Mutations in a nanobody directed at the pyocin activator protein PrtN

Target, PrtN from Xanthomonadaceae (possibly one domain of it): MAAWVQRIPAMADQMPASPLLAAEHALVQRYGELMDSAALTEFFKFPHERALGRAASKDDFPVPVFRLAGRNGWFARTRDVAAWLTQLAPPSP
Binder, the starting nanobody (VHH): QVQLQESGGGLVQAGGSLRLSCAASGSISSVRADGWYRQAPGKQREFVAISNGIIYLYAGSVKGRFTISRDNAKNTVYLQMNSLEPEDTAVYYCNVLRGRRSYWGQGTQVTVSA

Predicted starting complex, target first:
Amino acid sequence: MAAWVQRIPAMADQMPASPLLAAEHALVQRYGELMDSAALTEFFKFPHERALGRAASKDDFPVPVFRLAGRNGWFARTRDVAAWLTQLAPPSP
Amino acid sequence: QVQLQESGGGLVQAGGSLRLSCAASGSISSVRADGWYRQAPGKQREFVAISNGIIYLYAGSVKGRFTISRDNAKNTVYLQMNSLEPEDTAVYYCNVLRGRRSYWGQGTQVTVSA
């Protein structure tokens, strides 16, 4: 009897838990791979985009934020927001 | 500064329920997420539940049995644990992310007897 015929128990059939991967999938489904100012305002529950803008211009914003040429407002990579949510160290800017 | 105090742990028979509470003190920020983690003896701390109020994440082993929630008026985070199994026996830790900082409680013991 070859080992390949052994069934893996139902617990072992679950994808190994990666809170980062689960968070990234959920956030990408909701916001796409890049979160703009409106998405960041909603996710972080700022009362309006101006409040987000003030927080984003400070050095202590919890995820890396950046500008895009020809676009207004602030942006963040959705993976970096997922890393924050799951307490993984954010990548250095 | 945020200080966290867990309560609601204890001994329960398999199939039972417990609700853990985590009272947070200090300033509340909109840039916040809450979580529960657990650690059984000799094992690494593992993720149980995480939420910022919009996204809800659960470990596969607890999905459908455990529910994270928050009462903003009381600044308290909850973990409702239903259909408890002996494998759920662990020290449970509350976690709050506020801005760039992560805060942890001291833990509460949950013991599930067969």

Residues are numbered sequentially along each chain shown, not by an antibody scheme. All structures here are computed models, and every effect on binding is an estimate derived from them that no experiment has tested.

The site on PrtN is largely greasy. Its helices contribute P19, A22, A23, A26, L27, R30, Y31, F43, F44, W84, L85 and T86, and its loops contribute K45, F46, D60, F61, P62, Q87, L88, A89 and P90. Charge is sparse: R30 and K45 are basic, D60 acidic. In the starting binder, CDR1 places V31 on F44, F46 and W84, and A33 on W84. In CDR2, I50 covers L85 and T86, N52 hydrogen-bonds to the backbone of F43, I54 and I55 lie along the helix from A26 to R30, and L57 meets A22 and A23. In CDR3, L97 packs against W84, L85 and Q87, N95 and S102 hydrogen-bond to Q87, and R100 reaches the loop around D60. Framework residue R70 sits near K45, a pairing of like charges. This binder is the first parent.

1. According to the prediction, the N52G + L57Q + N95R mutant binds the target worse than the parent, which is retained. Binder N52 gives up its hydrogen bond and its packing on F43, and G52 only grazes F43 and L85. Q57 touches A22 and A23 more lightly than L57 did. R95 exchanges the bond to Q87 for one to that residue's backbone and adds packing on L88. The pose moves, and F47 and I50 lose their contacts with P19, L85 and T86. A likely factor is that glycine has no side chain to fill the space by F43.

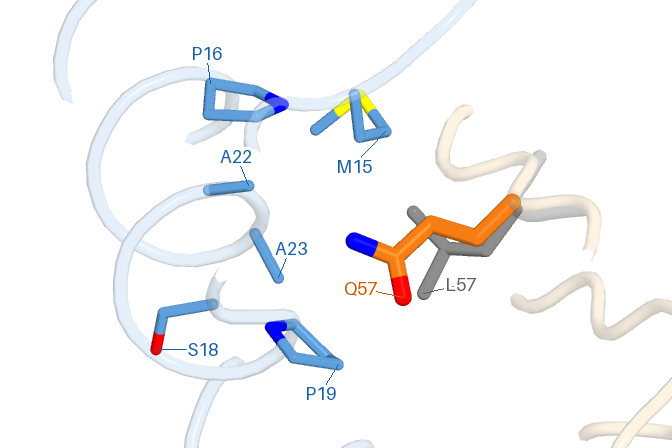
Close-up of L57Q near target residues M15, P16, S18, P19, A22 and A23, with the old binder laid onto the new pose; the old side chain is gray, the new one orange and the target blue. Each close-up shows one of several predicted models, with close polar atoms joined by dashes; the description keeps to bonds found in a majority of the models.

2. The call for N52L + L97V is that predicted binding is sharply down, and the parent stays. In the parent, N52 bonds to the backbone of F43 and L97 packs on W84, L85 and Q87. The model of the mutant does not settle on a dependable pose, so its contacts cannot be read. One possible reason is that leucine cannot replace the side-chain hydrogen bond of N52.

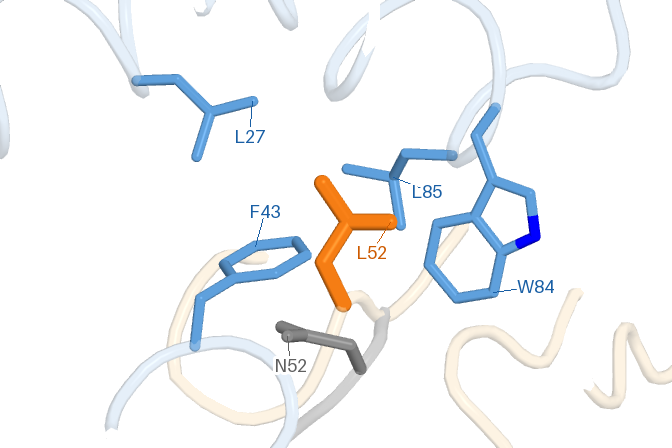
Close-up of N52L, laid onto the earlier design's pose, near target residues L27, F43, W84 and L85.

3. With S30H + I50V + L97D + G99A, the predicted affinity of the binder for the target falls a long way, and the parent is kept. Before the change, S30 brushes F44, K45 and F46, I50 covers L85 and T86, L97 lies on W84, L85 and Q87, and the backbone of G99 bonds to W84. No trustworthy arrangement emerges for the mutant. The charge of D97 probably suits the greasy surface of W84 and L85 poorly, though its share of the loss is not isolated.

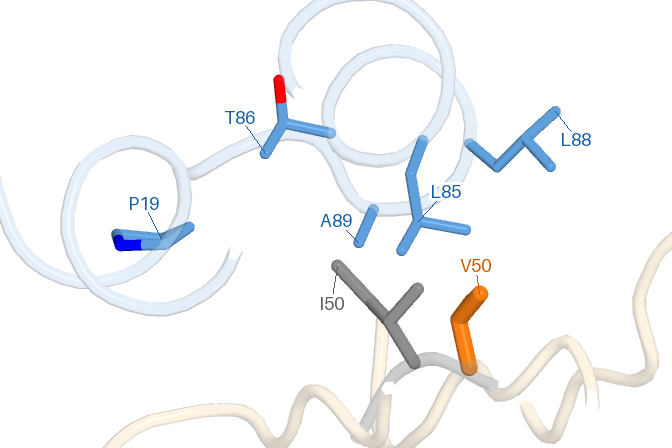
Close-up of I50V near target residues P19, L85, T86, L88 and A89.

4. The R32I + N52A + L97K + S102N mutant is predicted to associate with the target less readily than the parent, which remains in place. I32 now packs on F43, F44 and W84, where R32 had only brushed W84, and R100 forms a salt bridge with D60. Against this, A52 loses the hydrogen bond to F43, though it packs on F43 and L85. K97 no longer reaches Q87, and N102 only skims it. The pose shifts, and the bond from the G99 backbone to W84 disappears. The lost hydrogen bonds may outweigh the new packing.

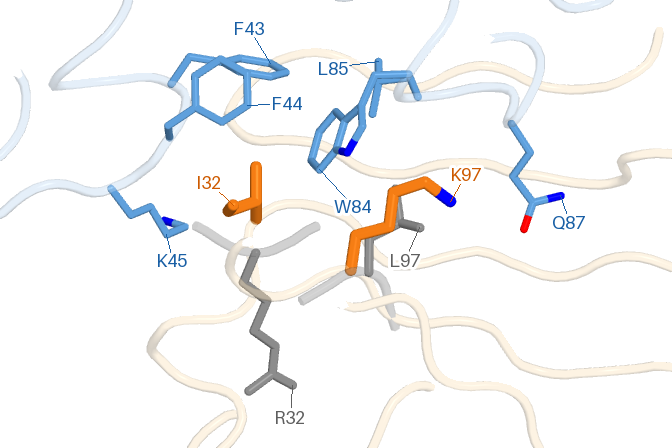
Close-up of L97K and R32I near target residues F43, F44, K45, W84, L85 and Q87.

5. Modeling suggests that, upon R32I + G99L, the binder gains affinity for the target, and this mutant becomes the parent. I32 again packs on F43, F44 and W84. L99 covers F44, F46 and P62, replacing the backbone bond that G99 made to W84. The pose shifts, R100 gains a salt bridge with D60, and N52 loses its hydrogen bond to F43 while still packing there. The two greasy side chains plausibly suit this aromatic surface, but they are not separated from each other.

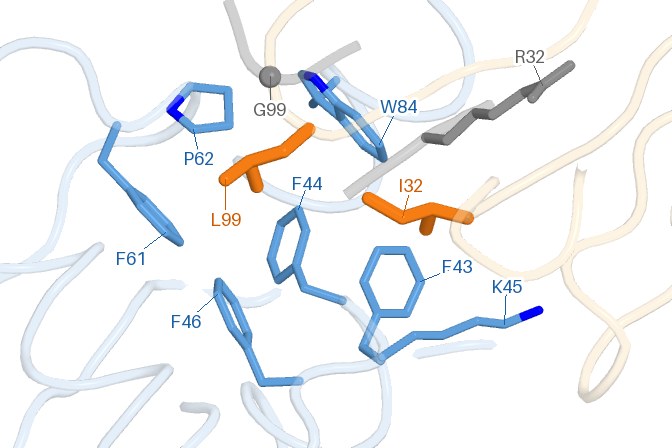
Close-up of G99L and R32I near target residues F43, F44, K45, F46, F61, P62 and W84.

6. According to the prediction, the N52P + I54D + L97R + R100F mutant binds the target better than the parent, and it is carried forward. P52 packs on L85 as well as F43. D54 replaces packing on R30 and E42 with a salt bridge to R30. R97 stays on W84 and adds a hydrogen bond to its backbone, though it leaves L85. F100 gives up the salt bridge with D60 but packs on D60 and P62. The opposite charges of D54 and R30 offer one plausible reason, but the four mutations share the credit.

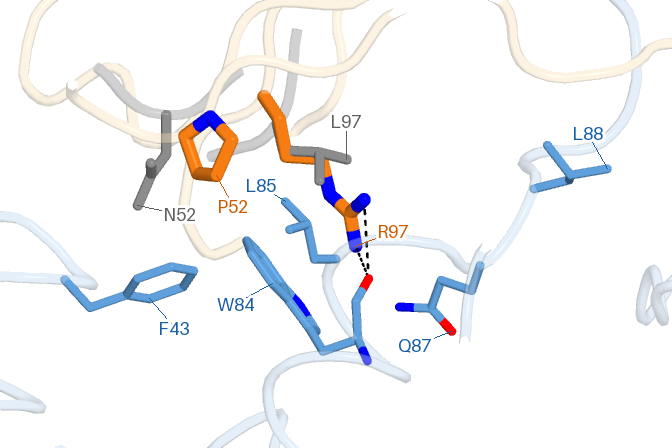
Close-up of L97R and N52P near target residues F43, W84, L85, Q87 and L88.

7. The call for I32R + R97K is that predicted binding is sharply down, so the parent stays. R32 bonds to the backbone of F44 and packs on F44 and W84, but leaves F43. K97 packs on W84 and L85 without the backbone hydrogen bond of R97. The pose shifts and D54 loses its salt bridge with R30, while A33, F47 and I55 pick up contacts with W84, A22 and Y31. A charged side chain at position 32 is probably a poorer match for the aromatic patch than isoleucine.

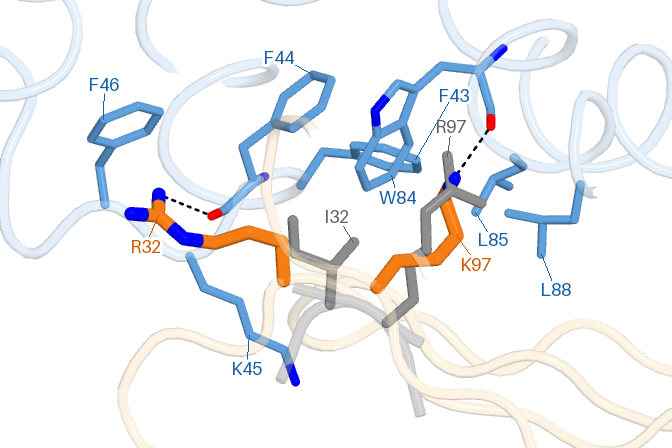
Close-up of I32R and R97K near target residues F43, F44, K45, F46, W84, L85 and L88.

8. With S30D + P52F, the predicted affinity of the binder for the target falls, and the parent is kept. D30 touches K45 as lightly as S30 did, with no salt bridge despite the opposite charge. F52 packs on L27 and L85 but leaves F43. Elsewhere, I55 gains A26 and L57 gains A22. The lost F43 contact may matter, but the contacts as a whole do not clearly explain the result.

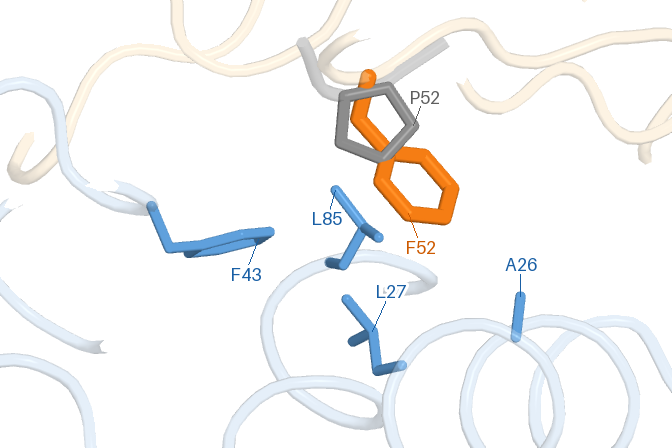
Close-up of P52F near target residues A26, L27, F43 and L85.

9. The I32F + P52W mutant is predicted to associate with the target far less readily than the parent, which remains. F32 packs on F44 and K45 but gives up F43 and W84. W52 bonds to the backbone of F43 and packs on that residue, yet loses L85. Y37 gains a bond to the backbone of Q87 and L99 gains F61, while I55 leaves R30. The larger aromatic side chains may simply fit this surface less well than isoleucine and proline.

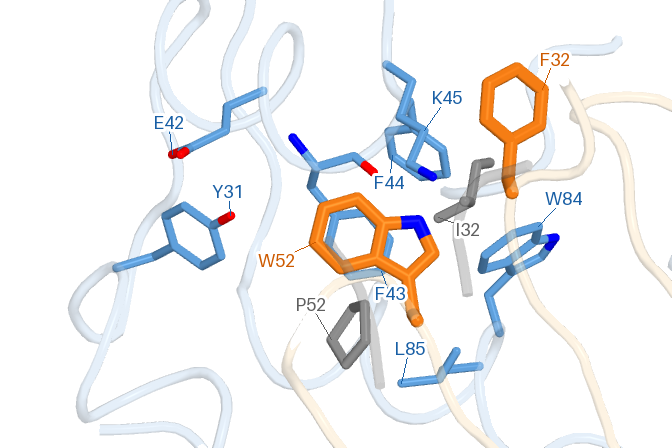
Close-up of P52W and I32F near target residues Y31, E42, F43, F44, K45, W84 and L85.

10. Modeling suggests that, upon D54S + L99Y + F100S, the binder loses much of its affinity for the target, and the parent is unchanged. S54 only grazes R30, where D54 held a salt bridge. Y99 packs on F46, A55, F61 and P62 but leaves F44. S100 has no lasting contact, whereas F100 lay on D60 and P62. R97 does gain L85. Serine brings neither the charge of aspartate nor the bulk of phenylalanine, which probably contributes to the drop.

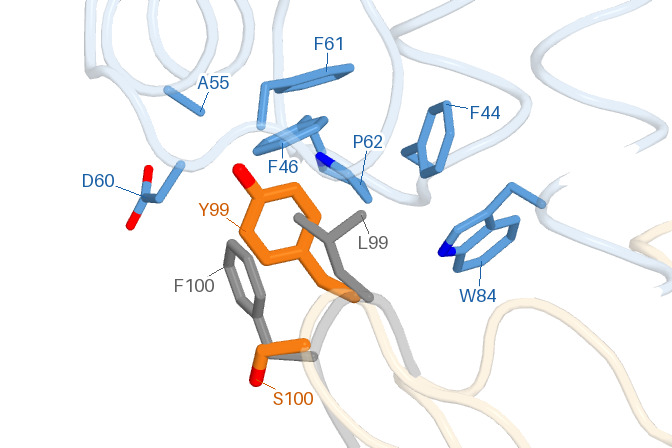
Close-up of L99Y and F100S near target residues F44, F46, A55, D60, F61, P62 and W84.

11. According to the prediction, the S30G + I50T + D54N + L57Y mutant binds the target far worse than the parent, which is retained. The parent has I50 on L85, D54 paired with R30, L57 on A23, and S30 lightly touching K45. The mutant gives no reliable pose from which to read replacements. Neutral N54 cannot form the salt bridge with R30, which may be part of the cause.

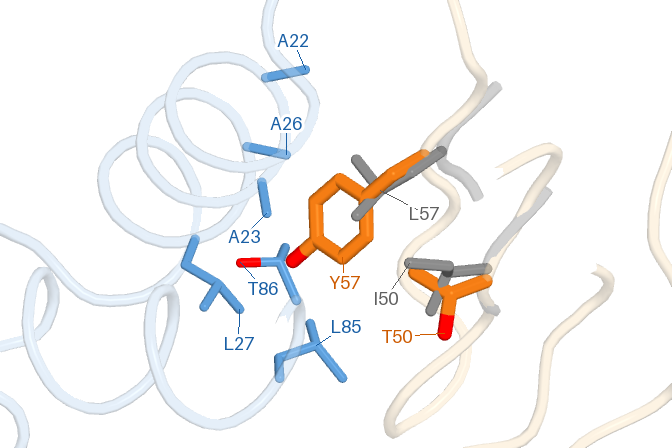
Close-up of L57Y and I50T near target residues A22, A23, A26, L27, L85 and T86.

12. The call for I32L + L99Y is that predicted binding is sharply down, and the parent stays. L32 makes no lasting contact, whereas I32 packs on F43, F44 and W84. Y99 forms a backbone-to-backbone hydrogen bond with F44 and packs on K45, F46 and P47, leaving P62. The whole pose shifts. Leucine is as greasy as isoleucine, so polarity does not explain the loss at position 32, and the contacts do not show what drives the shift.

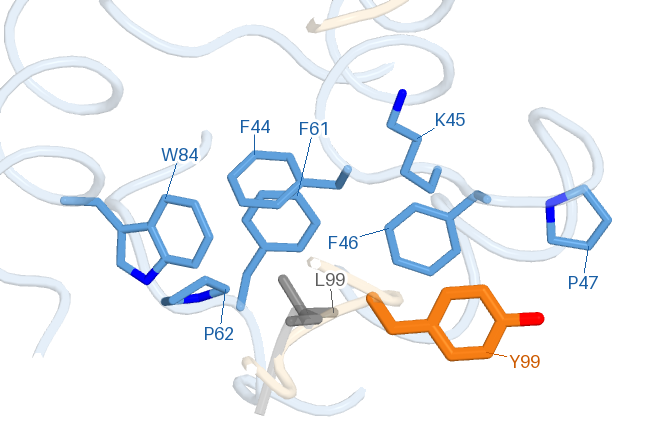
Close-up of L99Y near target residues F44, K45, F46, P47, F61, P62 and W84.

13. With D34V + L57I + S102L, the predicted affinity of the binder for the target rises, and this mutant becomes the parent. I57 packs on A22, A23 and A26, where L57 held only A23. L102 packs on L88, where S102 had no lasting contact. Position 34 touches nothing on the target before or after. I32 also gains K45, F47 gains A22 and R97 gains L85. More greasy contact at positions 57 and 102 is a reasonable explanation, though D34V could contribute indirectly.

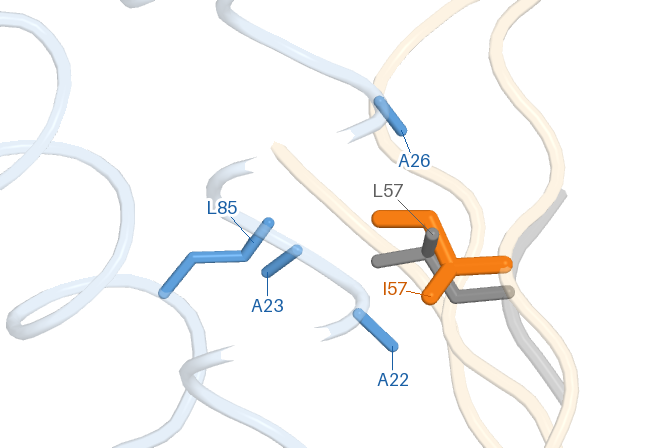
Close-up of L57I near target residues A22, A23, A26 and L85.

14. The Y58W + F100L + L102G mutant is predicted to associate with the target less readily than the parent, which remains. L100 keeps P62 but loses D60 and F61, and G102 abandons L88. Position 58 stays clear of the target either way. F47 also loses A22, and R97 loses L85. The smaller side chains at positions 100 and 102 probably leave the target's loops less well covered.

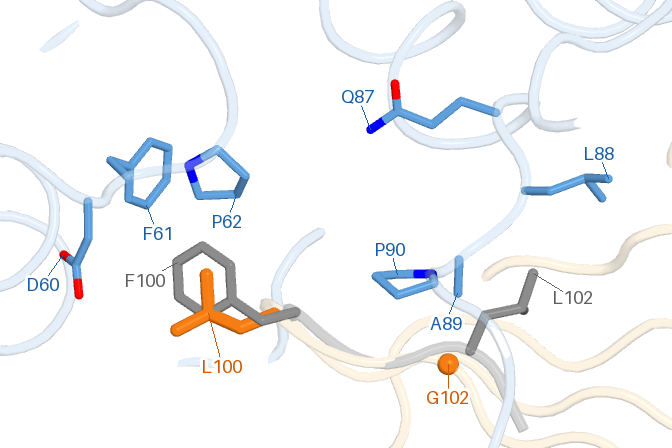
Close-up of F100L and L102G near target residues D60, F61, P62, Q87, L88, A89 and P90.

15. Modeling suggests that, upon P52V + R97S + F100W, the binder loses much of its affinity for the target, and the parent is kept. R97 had bonded to the backbone of W84, L85 and Q87, and S97 merely brushes W84. V52 keeps F43 but loses L85. W100 holds the same D60, F61 and P62 as F100. The pose shifts, bringing R45 onto P90 and W104 onto A89, while the L99 backbone loses its bond to W84. Serine is probably too short to replace arginine here.

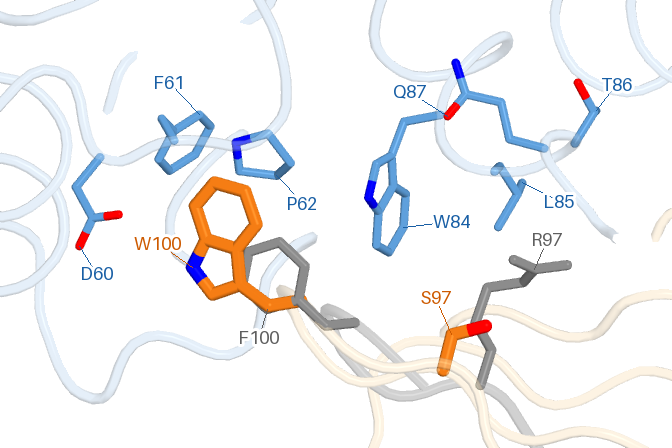
Close-up of F100W and R97S near target residues D60, F61, P62, W84, L85, T86 and Q87.

16. According to the prediction, the R97I + L102E mutant binds the target worse than the parent, which is retained. I97 still packs on W84 but has none of the hydrogen bonds of R97. E102 lightly touches Q87 and A89 instead of packing on L88. R45 gains P90 and P91, while I32 loses K45, F47 loses A22, and the L99 backbone bond to W84 is gone. Isoleucine cannot hydrogen-bond through its side chain, a likely part of the loss.

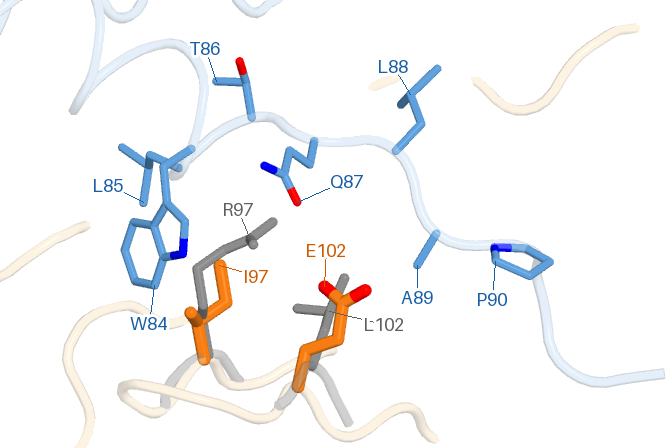
Close-up of R97I and L102E near target residues W84, L85, T86, Q87, L88, A89 and P90.

17. The call for I50N + Y58N + R97G is that predicted binding is sharply down, and the parent stands. I50 packs on L85 in the parent, R97 bonds to the backbone of W84, L85 and Q87, and Y58 makes no lasting contact. The mutant yields no dependable pose. Glycine removes the whole side chain of R97, which probably contributes.

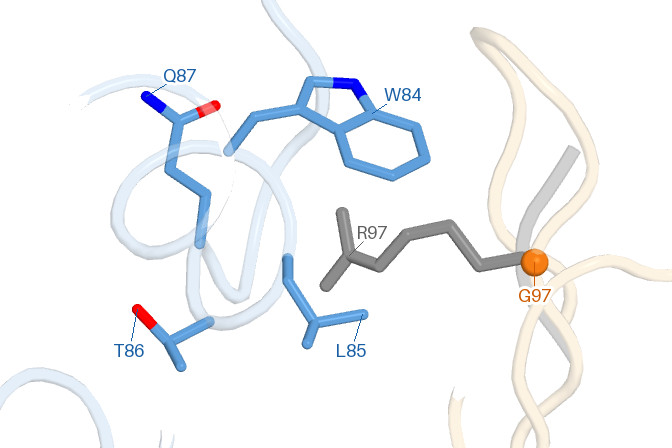
Close-up of R97G, laid onto the earlier design's pose, near target residues W84, L85, T86 and Q87.

The best design overall is therefore the parent set in paragraph 13. It differs from the start by R32I + D34V + N52P + I54D + L57I + L97R + G99L + R100F + S102L, and is predicted to bind far better than the start, with a confidently modeled interface.

Final binder: QVQLQESGGGLVQAGGSLRLSCAASGSISSVIAVGWYRQAPGKQREFVAISPGDIYIYAGSVKGRFTISRDNAKNTVYLQMNSLEPEDTAVYYCNVRRLFRLYWGQGTQVTVSA

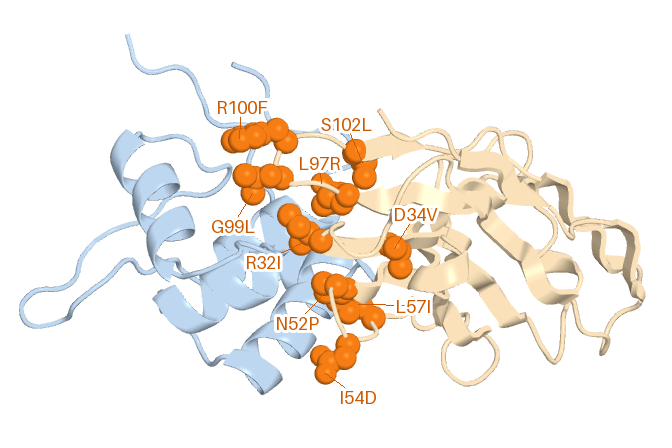
The whole final complex, with the target in pale blue, the binder in pale orange and the side chains that differ from the start as orange spheres.

What this target wants from a binder, as far as the predictions go, is a greasy surface with a few well-placed polar contacts. They favor isoleucine at position 32, against F43, F44 and W84; arginine, phenylalanine and leucine there all appear in losing mutants. They favor proline at position 52, touching F43 and L85, over every other residue tried. At position 54, aspartate pairs with R30, and the neutral replacements coincide with large losses. Isoleucine at position 57 suits the small alanines A22, A23 and A26.

In CDR3, arginine at position 97 combines packing on W84 and L85 with bonds to the target's backbone, and lysine, serine, isoleucine and glycine all do worse in its place. Leucine at position 99 and phenylalanine at position 100 cover F44 and the loop from D60 to P62, and leucine at position 102 meets L88. Isoleucine at position 50 is best left alone, since each set that changes it loses its reliable pose. The things to avoid are a charge at position 32, and short or polar side chains where greasy packing is needed. Because mutations were always tried in groups, these preferences belong to combinations, and the share of any single residue remains uncertain.